Interviewer: The target is a ribosomal protein eL8/eL30/eS12/Gadd45 domain-containing protein from the TACK group: MKILNKSQIEGFLSQVVKKGKIIYGTNEVLEELKGSKAVIVSQSIKPNVRQKLYRDCKKNSIPIIEYDGSSIELGRAIGKNFRISVLSIKSTGGYDLKEILPEVKS

The starting nanobody, numbered sequentially along its chain, is: DVQLQESGGGLVQAGGSLRLSCAASGSIDDFYIVGWWRQAPGKEREFVARILWWGSTKLADSVKGRFTISIDSAENTLALQMNRLKPEDTAVYYCFAWDEDDYWGQGTQVTVSS

Predicted structure:
């Protein structure tokens, strides 16, 4: 499976913002992790947050997508003018999540 | 305690192929990340490839299209298929695993001659 590039992730997020549901922010994502379809993490994430995020996502069988951009760029991808270190996709609004995930077990 | 053991290194001519394997003493599926790093003499250790627990893979730009990383859960091994090898791929290749603690293998030498 290929690694999704930064632009592919940004394009997907621009659509999900319009028709789906995204939760953003470290505490918000961790508190509402159950039921998330996927979590997107920026390169700017702090190490201790990264450890907890990976642990909790594995425990809950939630895929993590590593976005190759800064928290500023991730915020911009969802129409925000502030930093976003991590976000969760709760609903895609009808888009197929497989378009941004590598081939995974069904 | 977890131990990682690499095998499959050796001497190969440019354009050739090698397959590296890493055997784990514990279940490889228990790690968040498993992967390969390499270190050439006099250089810093550099990322080569990794797999997340749910199957997502990443390869360094310098090896994309030439290397493939995979897990064989039945054999409890991590593999790195290296094709179209170049002299600049010459390095010690280390198996790596992470579960909040870092685990490294001893390394296996890969030498690519022109």
């Amino acid at each position: 499976m290929k690694i999704l590039n930064k632009s592919q992730i940004e394009g997907f997020l621009s659509q999900v913002v319009k028709k789906g549901k995204i939760i953003y922010g470290t505490n918000e994502v961790l508190e509402e992790l159950k039921g998330s379809k996927a979590v997107i993490v920026s390169q700017s994430i702090k190490p201790n947050v990264r450890q907890k995020l990976y642990r909790d996502c594995k425990k809950n069988s939630i895929p993590i997508i590593e976005y190759d951009g800064s928290s500023i760029e991730l915020g911009r991808a969802i129409g925000k003018n502030f930093r976003i270190s991590v976000l969760s996709i709760k609903s895609t609004g009808g888009y197929d999540l497989k378009e941004i995930l590598p081939e995974v077990k069904s | 305690d977890v131990q990682l053991q690499e095998s499959g290194g050796g001497l190969v001519q440019a354009g050739g192929s090698l397959r590296l394997s890493c055997a784990a003493s514990g279940s490889i599926d228990d790690f968040y990340i498993v992967g390969w790093w390499r270190q050439a003499p006099g250089k810093e250790r550099e990322f080569v490839a990794r797999i997340l627990w749910w199957g997502s893979t990443k390869l360094a730009d310098s090896v994309k299209g030439r290397f493939t990383i995979s897990i064989d859960s039945a054999e409890n091994t991590l593999a790195l298929q290296m094709n179209r090898l170049k002299p600049e791929d010459t390095a010690v290749y280390y198996c790596f695993a992470w579960d909040e603690d870092d685990y490294w293998g001893q390394g296996t030498q890969v030498t690519v001659s022109s």

Designer: All structures and outcomes here are computed predictions, with no experimental check.

Interviewer: The first trial puts glycine in place of Ser56, a binder CDR2 residue that rests against the target's Pro102. What is the consequence for binding?

Designer: Predicted binding is enhanced, so this becomes the parent, the best design so far, on which the next mutation is made. Gly56 only grazes Pro102, while the binder's Lys64 now meets the target's Ile3. Glycine's flexibility may let the loop settle more comfortably.

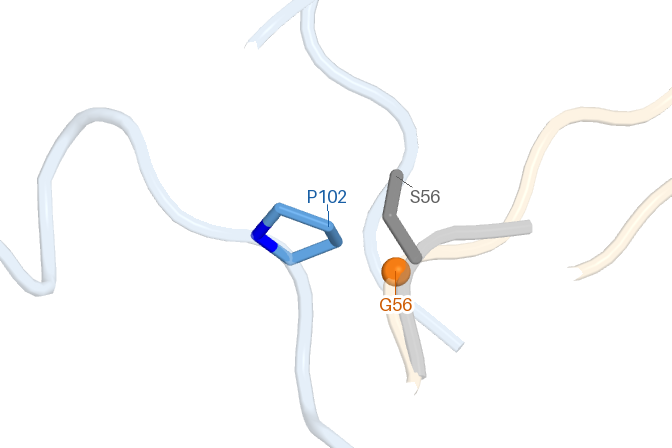
Glycine in place of Ser56 near the target's Pro102, with the old side chain gray, the new residue orange and the target blue. The close-ups each come from a single predicted structure, whose polar contacts are dashed; only those that persist from model to model count as bonds in the text.

Interviewer: In CDR1, Tyr32 lies against the target's helical Tyr54, Arg55 and Lys58. Does phenylalanine in its place make the binder stick better?

Designer: No, predicted binding is worse, and Tyr32 stays. Phenylalanine touches the same residues, so the contacts don't explain the loss. The hydroxyl may suit these polar surroundings.

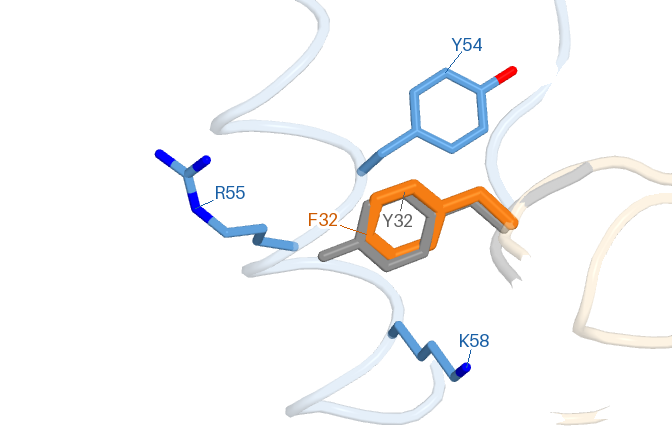
Phenylalanine in place of Tyr32, with the target's Tyr54, Arg55 and Lys58.

Interviewer: Trp98 in CDR3 presses on the target's Gln51 and Tyr54. Would you expect isoleucine in its place to destabilise the complex?

Designer: Yes, the complex is predicted to be greatly destabilised, with no reliable binding arrangement. A short, branched side chain probably cannot cover the helix as the broad indole ring does.

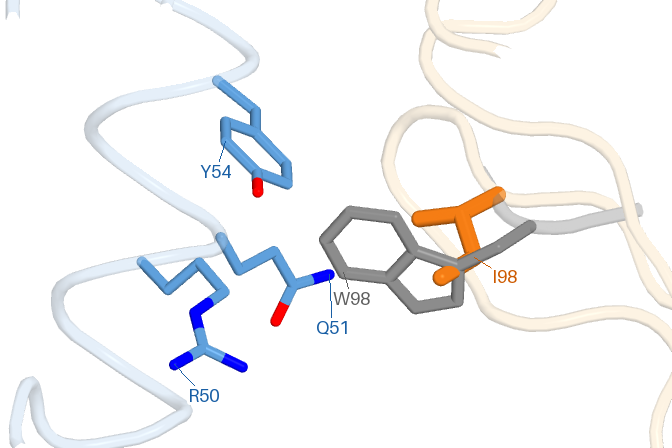
Isoleucine in place of Trp98, with the target's Arg50, Gln51 and Tyr54.

Interviewer: Next come asparagine in place of the binder's Arg50 and aspartate in place of Gly55, both in CDR2. The arginine forms a salt bridge with the target's Glu66, and the glycine brushes its Glu103, Val104 and Lys105. Is my colleague right that this variant binds more poorly?

Designer: Yes, far more poorly by prediction, and its placement is uncertain. Losing the charge pair could hurt, as could crowding the glycine's position, but this trial cannot separate them.

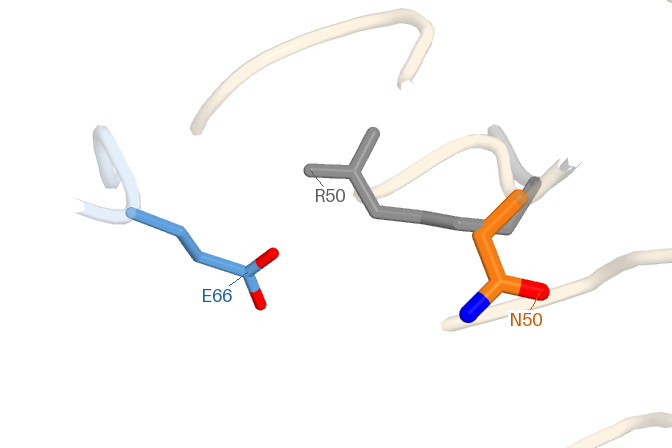
Asparagine in place of the binder's Arg50, overlaid on the parent's pose, with the target's Glu66.

Interviewer: Does tyrosine in place of Gly55 alone, beside that same end of the target chain, make a better binder?

Designer: No, a much worse one is predicted, with no convincing pose. Glycine contributes little contact, so its value may lie in taking up no room or in allowing a tight turn.

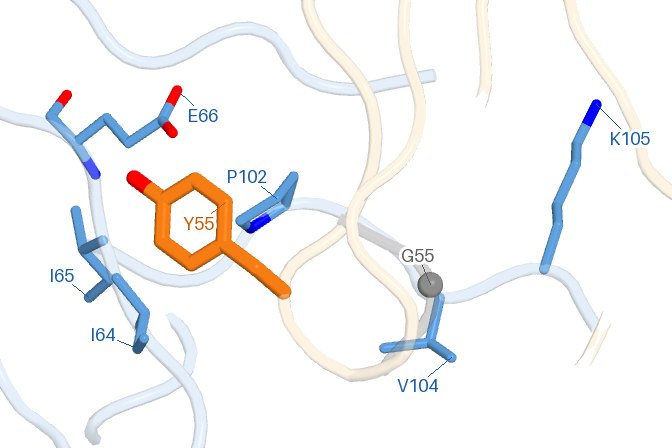
Tyrosine in place of Gly55, overlaid on the parent's pose, with the target's Ile64, Ile65, Glu66, Pro102, Val104 and Lys105.

Interviewer: In the parent, Leu52 of CDR2 only skims the target's Tyr54, Ile64 and Glu66. What follows from glycine in its place?

Designer: Predicted binding is sharply reduced, and the binder has no settled position. Even a lightly touching leucine may fill useful space or brace the loop, so it stays.

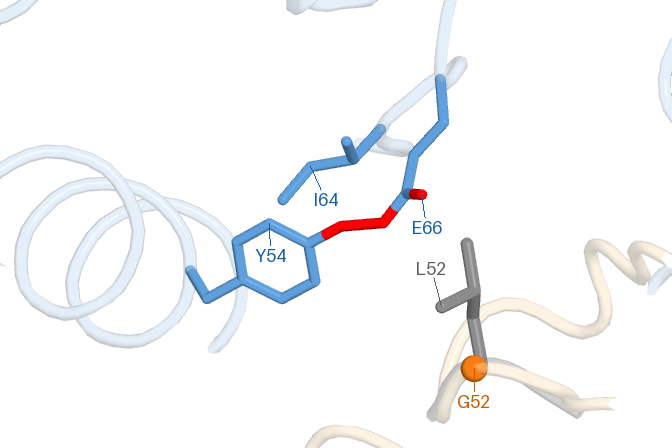
Glycine in place of Leu52, with the target's Tyr54, Ile64 and Glu66.

Interviewer: Now take phenylalanine in place of Trp53 in CDR2, with arginine in place of Asp99 in CDR3. The tryptophan contacts the target's Cys57, Lys58, Ser61 and Ile62, while the aspartate has no consistent partner. Does the binder stick better?

Designer: Yes, predicted binding improves, and both mutations enter the parent. Phe53 keeps the target's Cys57 and Lys58 and exchanges Ser61 and Ile62 for Tyr54 and Ile64, while Arg99 just reaches its Gln51. The gain comes despite the binder's Arg50 and Glu100 losing their salt bridges to the target's Glu66 and Arg55. The smaller ring may fit better between helix and strand, but neither mutation can be credited alone.

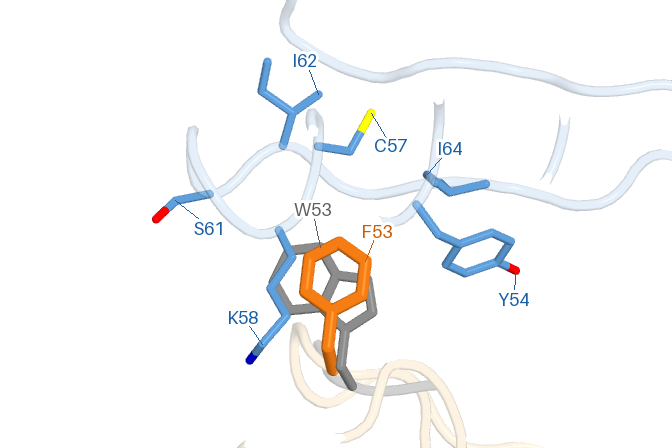
Phenylalanine in place of Trp53, with the target's Tyr54, Cys57, Lys58, Ser61, Ile62 and Ile64.

Interviewer: Would threonine in place of Phe53, among the target's Tyr54, Cys57, Lys58 and Ile64, destabilise the complex?

Designer: Yes, severely, according to the prediction, and no dependable pose emerges. Threonine is probably too small and polar for a largely hydrophobic patch that accepts either aromatic residue.

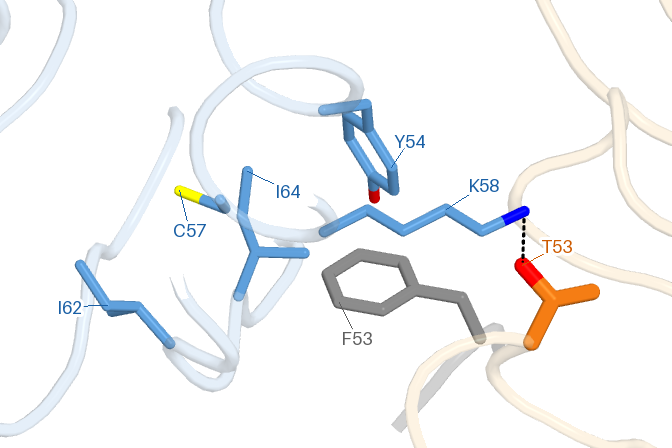
Threonine in place of Phe53, with the target's Tyr54, Cys57, Lys58, Ile62 and Ile64.

Interviewer: The binder's Leu52 now leans on the target's Tyr54. My colleague thinks phenylalanine in its place weakens binding. Is that true?

Designer: No, it is predicted to bind more strongly and becomes the parent. Phe52 spans the target's Ile3, Tyr54 and Glu66. The binder's Arg50 regains its salt bridge with Glu66, its Trp54 reaches Ile3, and its Thr57 hydrogen-bonds to the backbone of the target's Met1. The larger ring seems to fill space and help engage the target's N-terminus.

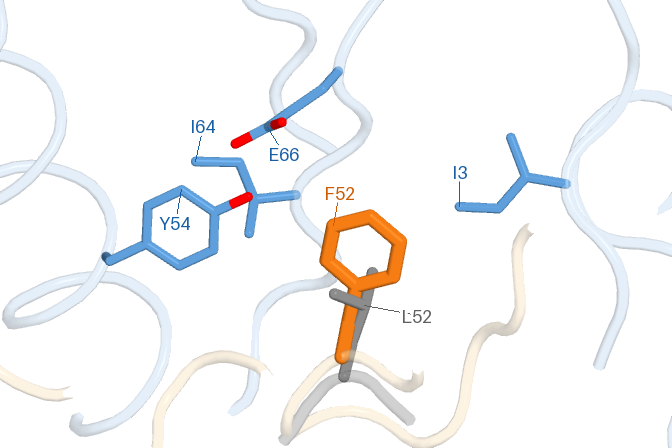
Phenylalanine in place of Leu52, with the target's Ile3, Tyr54, Ile64 and Glu66.

Interviewer: The binder's Trp54, in CDR2, nestles against the target's Ile3, Pro63, Ile64, Ile65 and Leu101 and hydrogen-bonds to the Ile64 backbone. Does leucine in its place make a better binder?

Designer: No, the prediction is far worse, with no clear docking position. Leucine is hydrophobic too, but offers less surface and no side-chain hydrogen-bond donor, and both probably count at this strand.

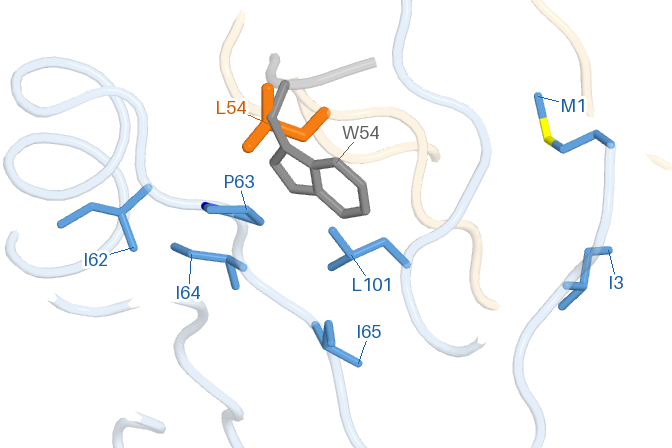
Leucine in place of the binder's Trp54, with the target's Met1, Ile3, Ile62, Pro63, Ile64, Ile65 and Leu101.

Interviewer: What is the effect of lysine in place of Phe52 together with glycine in place of Phe53? Between them, those rings cover the target's Ile3, Tyr54, Cys57, Lys58, Ile64 and Glu66.

Designer: Predicted binding is greatly reduced, and the pose is unresolved. Lysine could in principle pair with Glu66, but removing both rings likely strips away too much packing. Their separate shares are unknown.

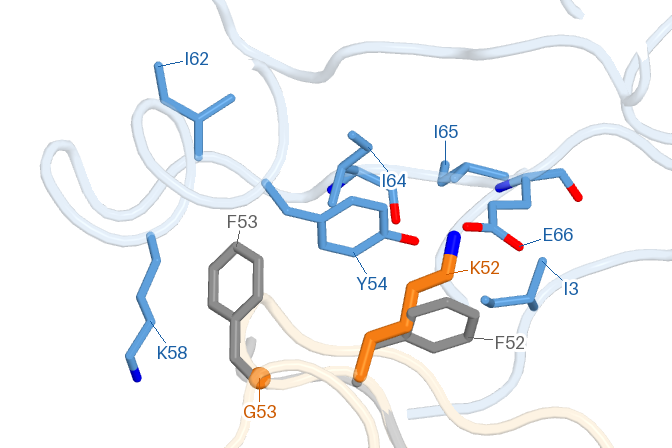
Lysine in place of Phe52 and glycine in place of Phe53, overlaid on the parent's pose, with the target's Ile3, Tyr54, Lys58, Ile64 and Glu66.

Interviewer: Gly55 now makes only glancing contact with the target's Met1. Does methionine in its place help the binder stick?

Designer: No, predicted binding is much worse, with no trustworthy pose. A flexible side chain fares as poorly as tyrosine, which suggests the loop needs glycine's small size or backbone freedom.

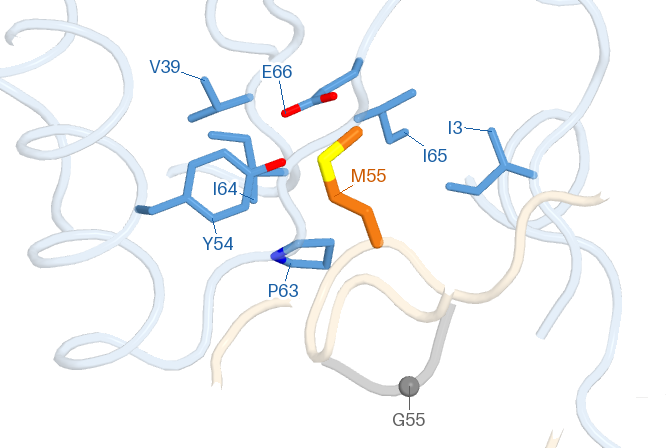
Methionine in place of Gly55, overlaid on the parent's pose, with the target's Ile3, Val39, Tyr54, Pro63, Ile64, Ile65 and Glu66.

Interviewer: Trp98 now sits against the target's Arg50, Gln51 and Tyr54. Would phenylalanine in its place destabilise the complex?

Designer: Yes, a large destabilisation is predicted. Phe98 touches the same residues, but the binder's Phe52 loses the target's Ile3 and Glu66, and the binder's Trp54 also loses Ile3. Given the isoleucine result too, tryptophan's full size may hold the binder at an angle that suits CDR2.

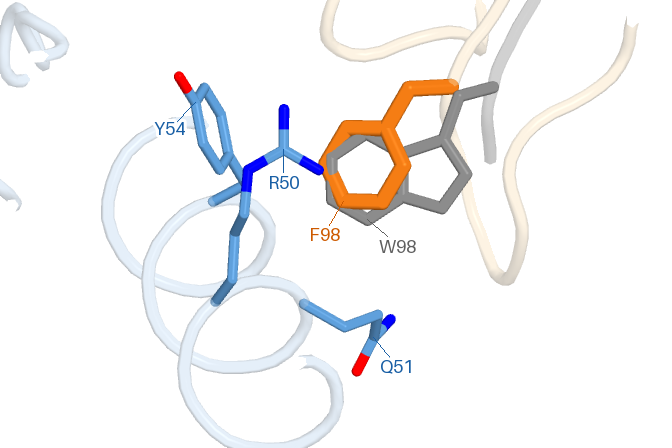
Phenylalanine in place of Trp98, with the target's Arg50, Gln51 and Tyr54.

Interviewer: Glu100 in CDR3 hydrogen-bonds through its backbone to the target's Gln51. Is my colleague right that tyrosine in its place binds more poorly?

Designer: Yes, far more poorly in the prediction, which gives no firm placement. The contacts don't explain this, since tyrosine could keep a backbone bond. Glutamate's negative charge may suit the nearby basic helix.

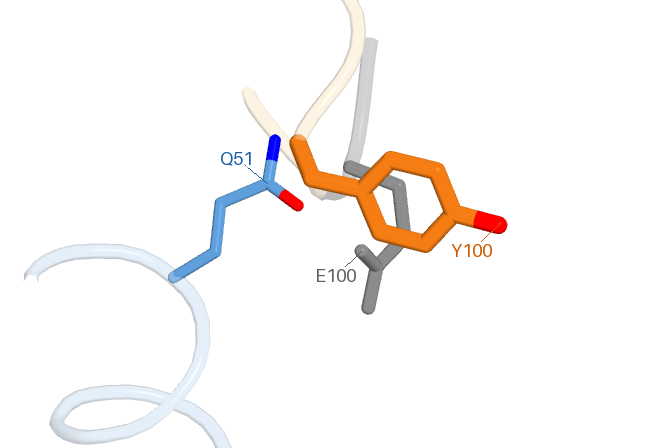
Tyrosine in place of Glu100, overlaid on the parent's pose, with the target's Gln51.

Interviewer: Consider glutamine in place of Phe53, which contacts the target's Tyr54, Cys57, Lys58 and Ile64, plus aspartate in place of Gly56, which has no stable partner. Is that a better binder?

Designer: No, it is predicted to be far worse, and the pose is doubtful. Losing the ring fits the threonine result, though aspartate might also constrain the loop.

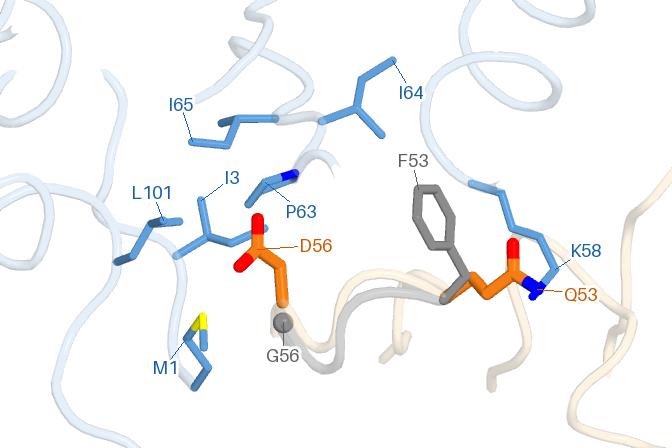
Glutamine in place of Phe53 and aspartate in place of Gly56, overlaid on the parent's pose, with the target's Met1, Ile3, Lys58, Pro63, Ile64, Ile65 and Leu101.

Interviewer: What does lysine in place of Tyr32, against the target's Tyr54, Arg55 and Lys58, do to binding?

Designer: Predicted binding drops steeply, with no credible pose. Lysine removes the ring and brings positive charge toward two basic residues, which may be why it costs more than phenylalanine.

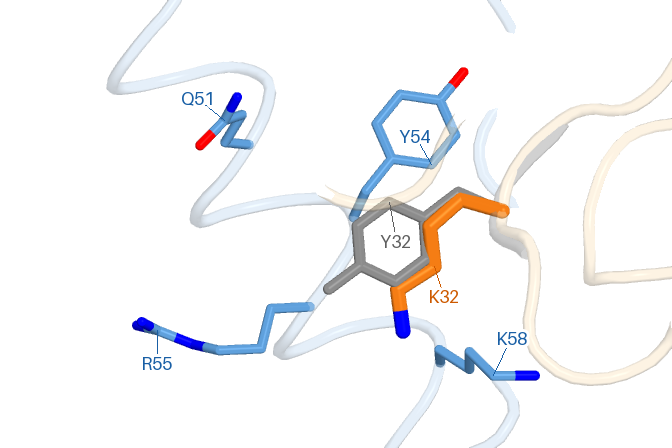
Lysine in place of Tyr32, with the target's Gln51, Tyr54, Arg55 and Lys58.

Interviewer: Which design comes out best overall?

Designer: The one carrying Phe52, Phe53, Gly56 and Arg99: DVQLQESGGGLVQAGGSLRLSCAASGSIDDFYIVGWWRQAPGKEREFVARIFFWGGTKLADSVKGRFTISIDSAENTLALQMNRLKPEDTAVYYCFAWREDDYWGQGTQVTVSS

It is predicted to bind far better than the start, with moderate confidence in the interface.

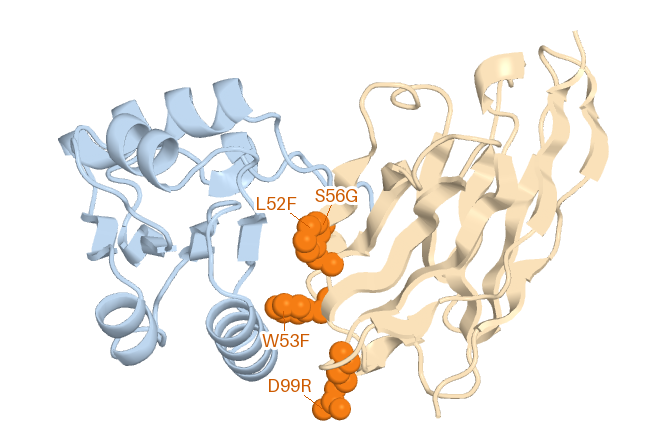
The final complex, with the target pale blue, the binder pale orange and side chains that differ from the start as orange spheres.

Interviewer: What does this target want from a binder?

Designer: The predictions favor a cluster of aromatic side chains. The binder's Tyr32, Phe52, Phe53 and Trp98 surround the target's helical Tyr54, while the binder's Trp54 covers the hydrophobic patch around the target's Ile64 and bonds to its backbone. Ring choice matters, with tyrosine preferred over phenylalanine at 32 and tryptophan over phenylalanine at 98.

Around that core, the best design pairs its Arg50 and Lys58 with the target's Glu66 and Asp68, and its Thr57 bonds to the target's N-terminal backbone. The predictions also favor keeping glycine at binder positions 55 and 56 and glutamate at 100. They argue against small or polar replacements for the rings, bulk at 55, and lysine at 32 facing the basic helix.